# Study Guide: Reading Mutations in a Minibinder for Ribosomal Protein bL9

Target, bacterial large ribosomal subunit protein bL9: MKVILLKDVKGLGKLGEIKNVADGYARNFLIKNKLALEATESNIKYVKSQLDALQKKNERKFENAKELKEVIESLNVVIKAKAGESGKLFGSITSEDIALALKEQHNLEIDKKIIETEPIKLVGEYIVDVRLGMNVIAKLKVKIESDCP
Starting minibinder, 74 residues: GRAERIRQLRLIIKFVLRQMEREVQVLEEKLERAKGGSAADRRARRAARAAFRGNMIELSKNLNIYQRELAALQ

This is the structural model for those sequences.
Amino acid sequence: MKVILLKDVKGLGKLGEIKNVADGYARNFLIKNKLALEATESNIKYVKSQLDALQKKNERKFENAKELKEVIESLNVVIKAKAGESGKLFGSITSEDIALALKEQHNLEIDKKIIETEPIKLVGEYIVDVRLGMNVIAKLKVKIESDCP
Amino acid sequence: GRAERIRQLRLIIKFVLRQMEREVQVLEEKLERAKGGSAADRRARRAARAAFRGNMIELSKNLNIYQRELAALQ
């Protein structure tokens, strides 16, 4: 049976490719799990239209990610925390604390899950990676200051 | 300082305005793909318009916040 793929399928092919496979594999796995359609003329037209839409969406996402990177890299985030004489924090600063600071200081909502940092335990200046998708990474400047007195 | 914040706000506002432009493009593409008379096409167009309205409301709220802050600094 000839099928057109709706997704990348490991060991078989990529989205939009037409593959000739055993009928049982096509019907009971690929088509059943919405990984492919039978390669009829109308299904090929449908899949190619969906692929074009996906490609345009990805191009827009990449441009969005590049522009958001520029915004993020222009920002300064300052977090005040209690610290001892050595500059060691009594707790730690996590990606959740950084996401909250971005919202509070810049009204920028960033999911804590895309902020990559180990817990920060010392005052100082840090650069934190923010994964924006499409292989775009923004470098966010974070300053951890000791709370005055 | 003030000058740096003005620069930051201009970048953020530019980003939000481009997101609004992209929402218009996405709506136009979805309406074009569903321009027929079928029930599925009508449902797709209704869903596209609803998503557009919701997204534009949120973008407009954010834009207003940034524009007010920028005006206060100028």
């Amino acid at each position: 049976m000839k099928v057109i793929l709706l997704k990348d399928v490991k060991g078989l092919g990529k989205l939009g490719e037409i593959k000739n496979v055993a009928d049982g594999y096509a019907r009971n796995f690929l088509i059943k799990n919405k990984l492919a359609l039978e390669a009829t003329e109308s299904n090929i037209k449908y899949v190619k239209s969906q692929l074009d839409a996906l490609q345009k969406k990805n191009e827009r996402k990449f441009e969005n990610a590049k522009e958001l990177k520029e915004v993020i890299e222009s920002l300064n985030v300052v977090i005040k925390a209690k610290a001892g004489e050595s500059g060691k924090l009594f707790g730690s600063i996590t990606s959740e604390d950084i996401a909250l600071a971005l919202k509070e200081q810049h009204n920028l909502e960033i999911d804590k899950k895309i902020i990559e940092t180990e817990p920060i335990k010392l005052v100082g200046e840090y650069i934190v990676d923010v994964r924006l998708g499409m292989n775009v990474i923004a470098k966010l400047k974070v300053k951890i200051e000791s709370d005055c007195p | 300082g003030r000058a740096e914040r003005i620069r930051q706000l201009r970048l953020i506002i530019k980003f939000v305005l481009r997101q609004m432009e992209r929402e218009v493009q996405v709506l136009e593409e979805k309406l074009e793909r569903a321009k027929g008379g079928s029930a599925a096409d009508r449902r797709a167009r209704r869903a596209a318009r609803a998503a557009f309205r919701g997204n534009m409301i949120e973008l407009s709220k954010n834009l207003n916040i940034y524009q007010r802050e920028l005006a206060a600094l100028q």

The structures and binding effects described here are all computed estimates, not measurements, and would need experiments to confirm them.

1. The starting design is the first parent sequence, the name used throughout for the best design so far, against which each variant is judged. What happens with tryptophan in place of Ile12, in the binder's first helix? Prediction: the mutation is computed to be unfavorable, so the parent sequence stays as it is. Ile12 makes only slight contact with the target's Val71 and Leu75. With Trp12 the model no longer places the binder reliably, so no new contacts can be read. Tryptophan is much larger than isoleucine, and its bulk may be hard to fit beside these two residues.

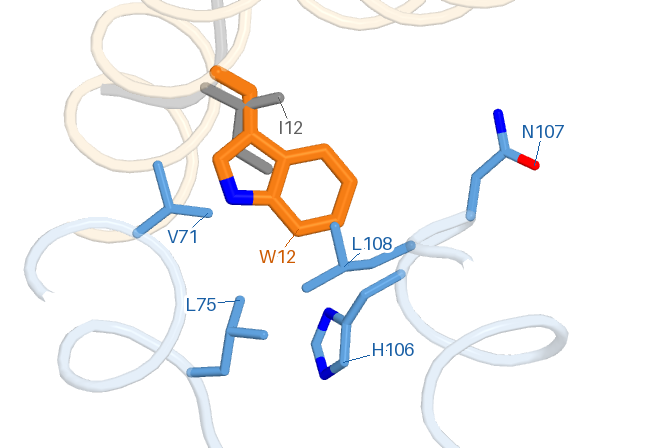
Close-up of tryptophan in place of Ile12, with the old side chain in gray, the new one in orange and target residues, including Val71 and Leu75, in blue. Only one of the repeated predictions is pictured each time, with dashes for its possible hydrogen bonds; the text follows the consensus of the predictions, so the two can differ.

2. The next variant pairs asparagine in place of Gln8, in the first helix, with serine in place of Asn62, in the second. How does the pair compare with the parent sequence? Prediction: together the two are computed to be unfavorable, and neither is kept. In the parent, Gln8 hydrogen-bonds to the backbone of the target's Ser74 and packs against Ser74 and Leu75, while Asn62 only grazes Asn107. The variant has no dependable modelled pose. Asparagine is shorter than glutamine and may not reach Ser74 as well, but the pair was not separated, so the loss can't be assigned to either mutation.

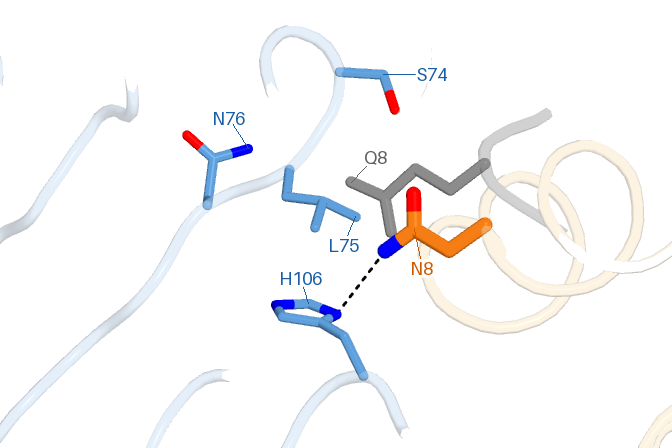
Close-up of asparagine in place of Gln8, with target residues Ser74, Leu75, Asn76 and His106.

3. Now methionine replaces Ile12 while lysine replaces Asn62. Does this double variant gain or lose? Prediction: it is computed to be strongly favorable, and both mutations enter the parent sequence. Met12 packs properly against the target's Val71 and Leu75, which Ile12 only brushed. Lys62 keeps the same light contact with Asn107 that Asn62 had. Elsewhere, the binder's Arg22 loses a hydrogen bond to the target's Asn64. A long, nonpolar methionine plausibly suits the nonpolar pair of Val71 and Leu75, though the share owed to Lys62 is unknown.

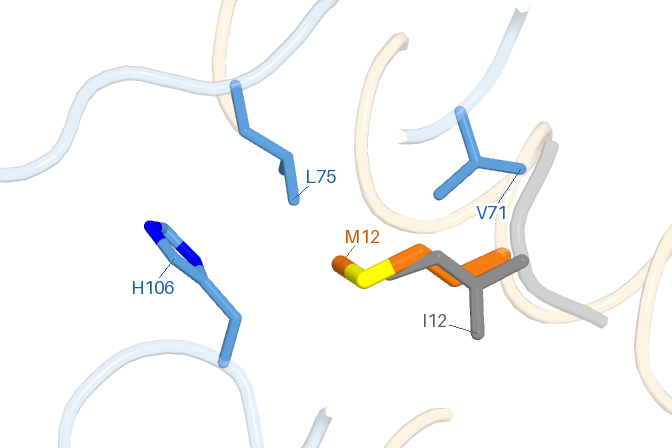
Close-up of methionine in place of Ile12, with target residues Val71, Leu75 and His106.

4. With Met12 and Lys62 in the parent sequence, what does histidine in place of Tyr66, in the second helix, do? Prediction: this single mutation is computed to be strongly unfavorable, and Tyr66 stays. Tyr66 hydrogen-bonds to the backbone of the target's His106 and Asn107 and also packs on Asn107. His66 keeps only faint contact with both, although the neighboring Ile65 now packs on Asn107. The lost hydrogen bonds may contribute, but the contacts alone don't settle why the drop is so large.

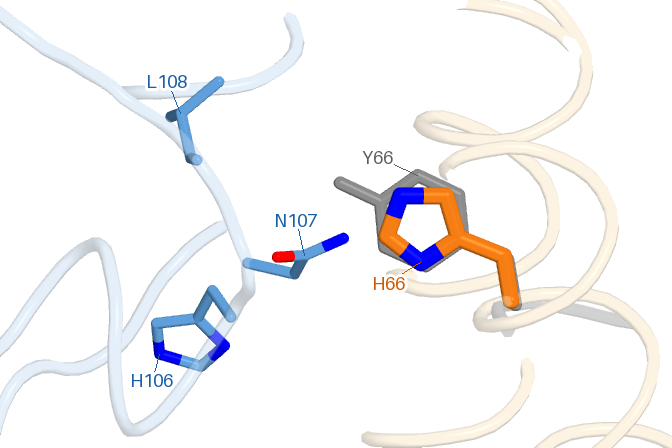
Close-up of histidine in place of Tyr66, with target residues His106, Asn107 and Leu108.

5. Consider arginine in place of Ile65, in the second helix, together with asparagine in place of Gln74, the binder's last residue. Where does this variant land? Prediction: well below the parent sequence, since the pair is computed to be strongly unfavorable; neither mutation is carried forward. Ile65 touches the target's Asn107 lightly, and Gln74 has no lasting contact with the target. The variant yields no pose that can be trusted. Putting a charged side chain where a nonpolar one sat may be the costly step, but the two mutations were tried only together.

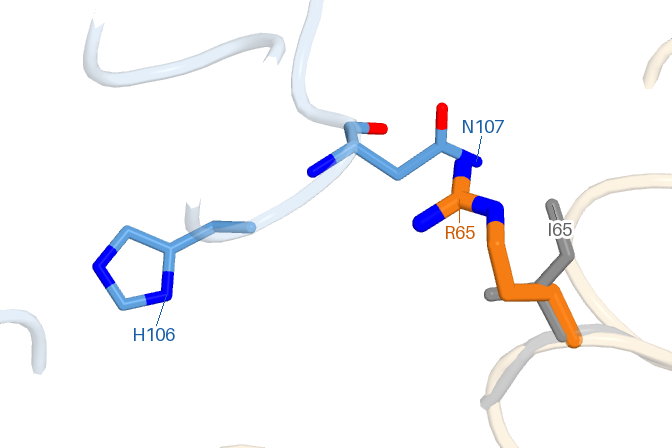
Close-up of arginine in place of Ile65, laid onto the earlier design's pose, with target residues His106 and Asn107.

6. Two changes in the first helix come next: phenylalanine in place of Leu11 and lysine in place of Arg18. What is the combined effect? Prediction: a large loss, with the pair computed to be strongly unfavorable, so Leu11 and Arg18 remain. Leu11 packs against the target's Glu70. Arg18 packs on Glu67 and forms a salt bridge with it. The model finds no reliable placement for the variant. Lysine keeps the positive charge at 18, so a loss of charge can't be the explanation; the larger ring at 11 is one possible cause, not an isolated one.

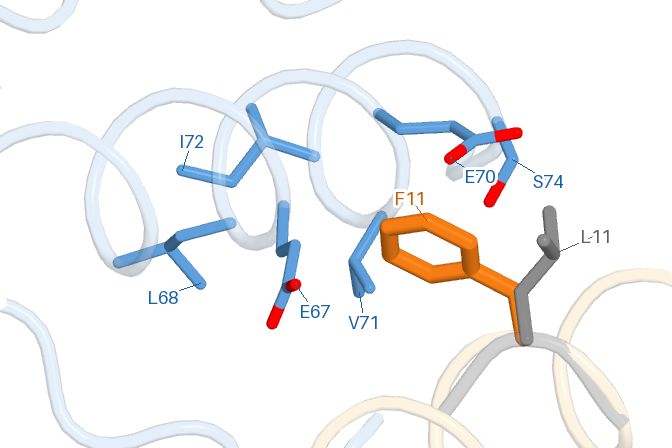
Close-up of phenylalanine in place of Leu11, laid onto the earlier design's pose, with target residues including Glu67, Glu70 and Val71.

7. Position 12 returns, this time with leucine in place of Met12. Is the shorter side chain better or worse? Prediction: leucine is computed to be favorable, and it joins the parent sequence. Met12 packs on both Val71 and Leu75 of the target, whereas Leu12 packs on Val71 alone. The contact list therefore shrinks while the predicted binding improves, and the contacts don't explain the gain. What can be said is that leucine keeps the position nonpolar.

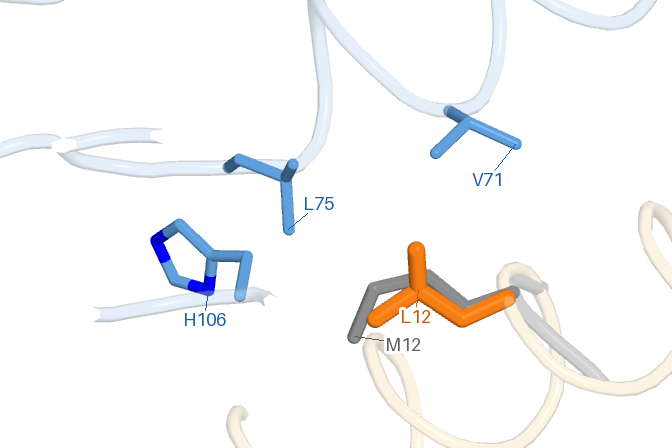
Close-up of leucine in place of Met12, with target residues Val71, Leu75 and His106.

8. The parent sequence now has Leu12 and Lys62. Histidine in place of Tyr66 is tried again, now alongside arginine in place of Lys35, in the loop between the helices. How does the pair fare? Prediction: the combination is computed to be favorable, and both mutations are carried forward. As before, His66 gives up Tyr66's hydrogen bonds to the backbone of the target's His106 and Asn107 and keeps only light contact there. Residue 35 has no steady target contact before or after. Other binder residues gain: Arg5 hydrogen-bonds to the backbone of Gln105, Arg22 packs on Asn64, and Ile65 packs on Asn107. These gains may offset the loss at 66. The earlier test of His66 differed both in having Met12 and in lacking Arg35, so the cause of the reversal is unresolved.

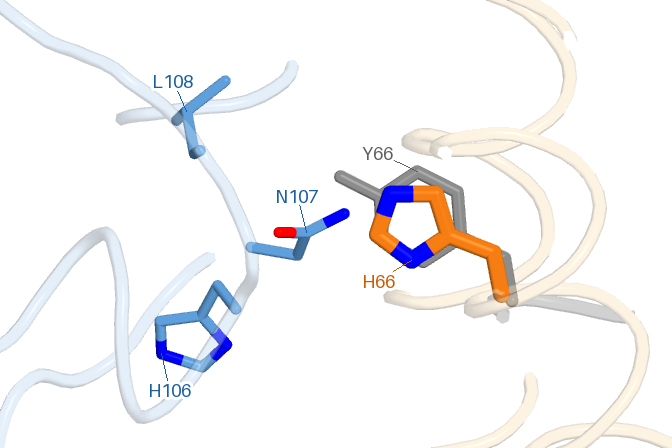
Close-up of histidine in place of Tyr66, with target residues His106, Asn107 and Leu108.

9. In the parent sequence, now with Leu12, Arg35, Lys62 and His66, what follows from asparagine in place of Arg22, in the first helix? Prediction: the mutation is computed to be neutral, about level with the parent, and is not adopted. Arg22 packs on the target's Glu63 and Asn64 and makes a salt bridge with Glu67. Asn22, shorter and uncharged, merely skims Arg60 and Asn64. Two other binder contacts also disappear: Arg5's hydrogen bond to the backbone of Gln105 and Val26's packing on Arg60. So many lost contacts would suggest a penalty, and they don't account for the even result.

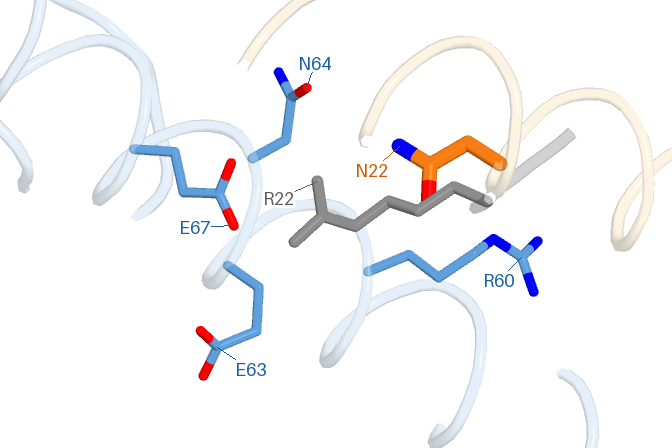
Close-up of asparagine in place of Arg22, with target residues Arg60, Glu63, Asn64 and Glu67.

10. Suppose histidine replaces Arg22 and, further along the same helix, lysine replaces Arg33. Which way does the balance tip? Prediction: downward; the pair is computed to be unfavorable, and both arginines stay. His22 has no lasting target contact, so the packing on Glu63 and Asn64 and the salt bridge with Glu67 are gone. Lys33 likewise loses Arg33's packing on the target's Ala53, and Val26 no longer packs on Arg60. Since asparagine at 22 also lost the salt bridge without a clear penalty, that loss alone is a weak explanation. The pair leaves open whether 22, 33 or both matter.

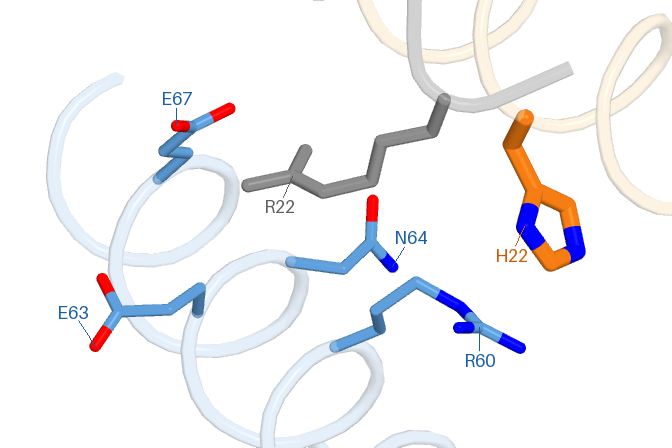
Close-up of histidine in place of Arg22, with target residues Arg60, Glu63, Asn64 and Glu67.

11. What if methionine replaces Leu12 while tyrosine replaces Phe15, one helical turn further on? Prediction: this variant is computed to be strongly unfavorable, and the parent sequence is unchanged. Yet its contacts look fuller. Met12 packs on Leu75 as well as Val71, and Tyr15 keeps all of Phe15's packing on Asn64, Glu67, Leu68 and Val71 while adding a hydrogen bond to Asn64. The contacts do not explain the drop, and this variant alone can't say which mutation causes it.

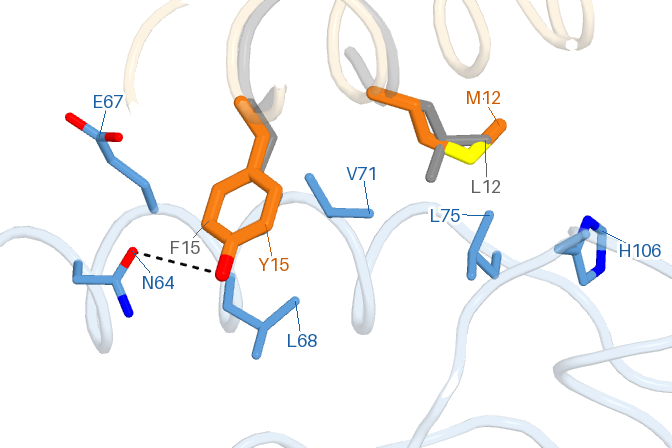
Close-up of methionine in place of Leu12 and tyrosine in place of Phe15, with target residues including Asn64, Glu67, Val71 and Leu75.

12. Next, valine takes the place of Gln8 and glutamine the place of Arg18. Can the interface absorb both? Prediction: apparently not, as the pair is computed to be strongly unfavorable; Gln8 and Arg18 are retained. The binder also settles in a different pose, so contacts are not compared like for like. Val8 packs on the target's Val71 and lacks Gln8's hydrogen bond to the backbone of Ser74. Gln18 packs on Lys61 rather than pairing with Glu67. Glutamine has no charge to offer Glu67, which may be part of the cost, but the two mutations remain entangled.

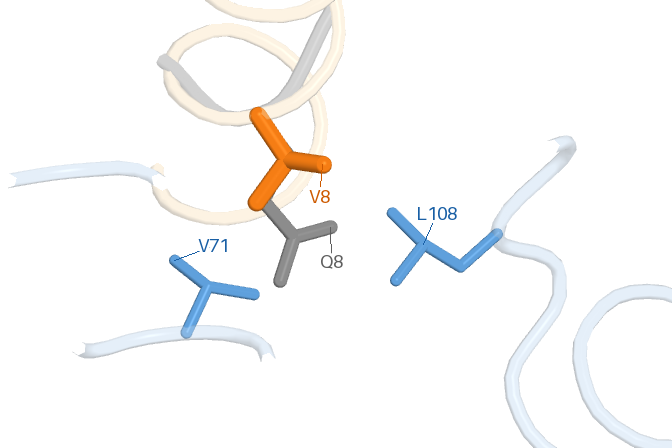
Close-up of valine in place of Gln8, with the old binder laid onto the new pose and target residues Val71 and Leu108.

13. How does tyrosine in place of Leu12 do on its own? Prediction: it is computed to be strongly unfavorable, and Leu12 stays. Leu12's packing on the target's Val71 is replaced by nothing that can be read, because the model has no firm pose for the variant. Tyrosine is larger and more polar than leucine, and either property may sit badly beside a nonpolar valine.

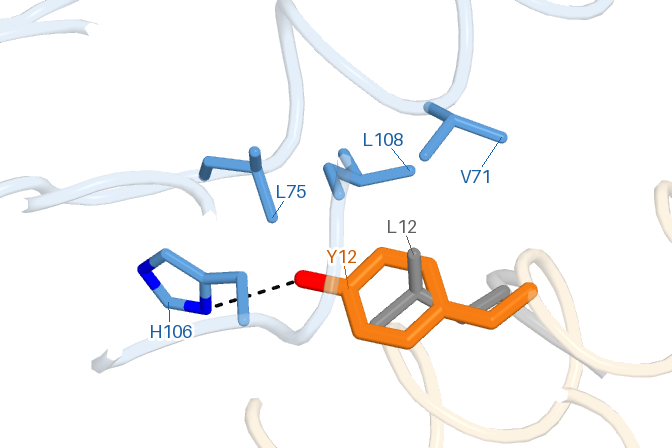
Close-up of tyrosine in place of Leu12, with target residues Val71, Leu75, His106 and Leu108.

14. Would the outcome for tyrosine in place of Leu12 differ if tyrosine also replaced Phe15? Prediction: the double variant is again computed to be strongly unfavorable, and neither mutation is kept. Its pose is too uncertain to show what becomes of Leu12's packing on Val71 or Phe15's broader packing on Asn64, Glu67, Leu68 and Val71. Tyr12 alone already brought a large predicted loss, so it is enough to account for this one; Tyr15 does not rescue it.

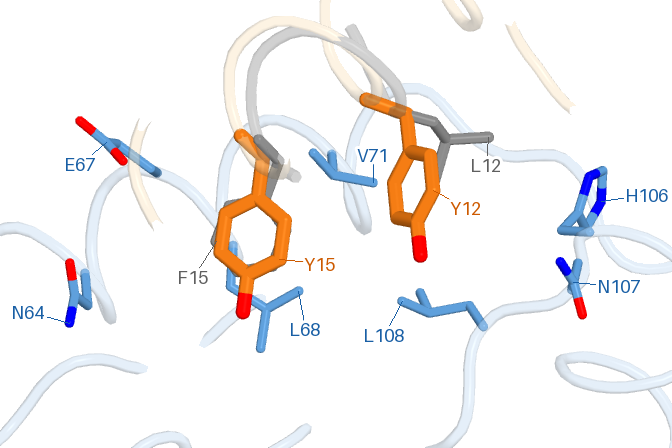
Close-up of tyrosine in place of both Leu12 and Phe15, with target residues including Asn64, Glu67, Leu68 and Val71.

15. Here tyrosine replaces Arg7, near the start of the first helix, and also Phe15. What is the verdict? Prediction: the pair is computed to be neutral, and the parent sequence stands. Tyr7 brushes the target's Ser74 just as lightly as Arg7 did. Tyr15 keeps Phe15's packing and adds a hydrogen bond to Asn64. A residue with so little contact plausibly has little influence, which would fit the result at 7.

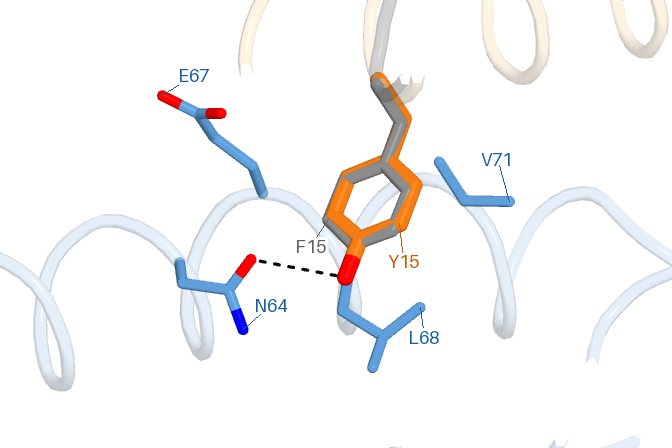
Close-up of tyrosine in place of Phe15, with target residues Asn64, Glu67, Leu68 and Val71.

16. Finally, what does tyrosine in place of Phe15 do by itself? Prediction: no clear change; it is computed to be neutral and is not carried forward. The aromatic ring still packs on Asn64, Glu67, Leu68 and Val71, and the added hydrogen bond to Asn64 brings no evident gain. Both residues are aromatic and similar in size, which may be why they are interchangeable here. This result also sheds light on the earlier pairing with Met12: since Tyr15 alone costs nothing clear, that large loss points toward methionine at 12.

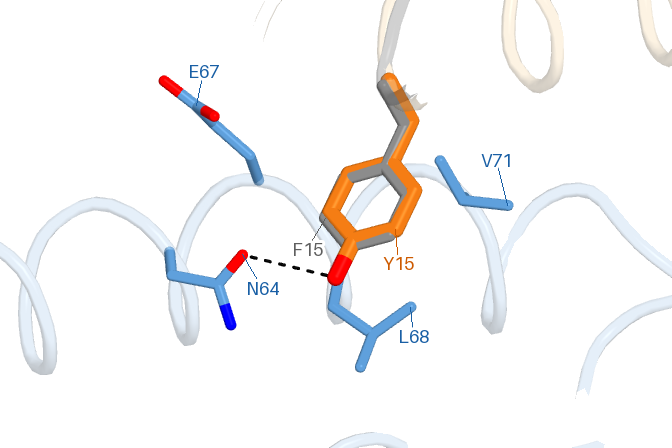
Close-up of tyrosine in place of Phe15 as a single mutation, with target residues Asn64, Glu67, Leu68 and Val71.

The best design overall is the parent sequence set at variant 8. It differs from the start by Leu12, Arg35, Lys62 and His66, and is predicted to bind far better than the starting design.

Final design: GRAERIRQLRLLIKFVLRQMEREVQVLEEKLERARGGSAADRRARRAARAAFRGNMIELSKKLNIHQRELAALQ

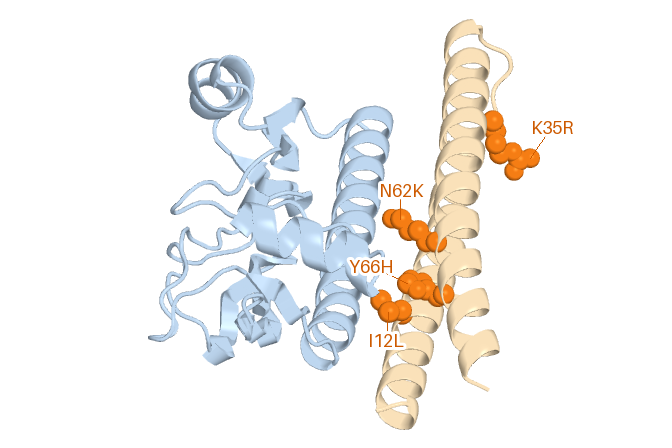
The whole final complex, with the target in pale blue, the binder in pale orange and the side chains that differ from the start as orange spheres.

What does this target want from a binder? The predictions favor a first helix that carries most of the interface, with a nonpolar stripe flanked by polar and charged side chains. Position 12, facing Val71, calls for a compact nonpolar residue: leucine is the best tried, and tryptophan and tyrosine are best avoided. Position 15 needs an aromatic ring, and phenylalanine and tyrosine serve about equally well.

Around that stripe, the predictions favor keeping Leu11 against Glu70, Gln8 bonded to the backbone of Ser74, and Arg18 paired with Glu67. Every variant that altered these positions lost ground, but always as part of a pair, so their separate worth is uncertain. Arg22 also pairs with Glu67, yet asparagine does about as well there, so that contact seems dispensable. Glu29, which forms a salt bridge with Arg60, was never changed.

On the second helix, nonpolar Ile65 beside Asn107 looks worth keeping, and arginine there is a doubtful choice. Position 66 depends on its surroundings: histidine fails in one parent sequence and appears in a favorable pair in another. The broader lesson is that a longer contact list does not guarantee stronger predicted binding, so mutations are best tested singly and again whenever the parent sequence changes.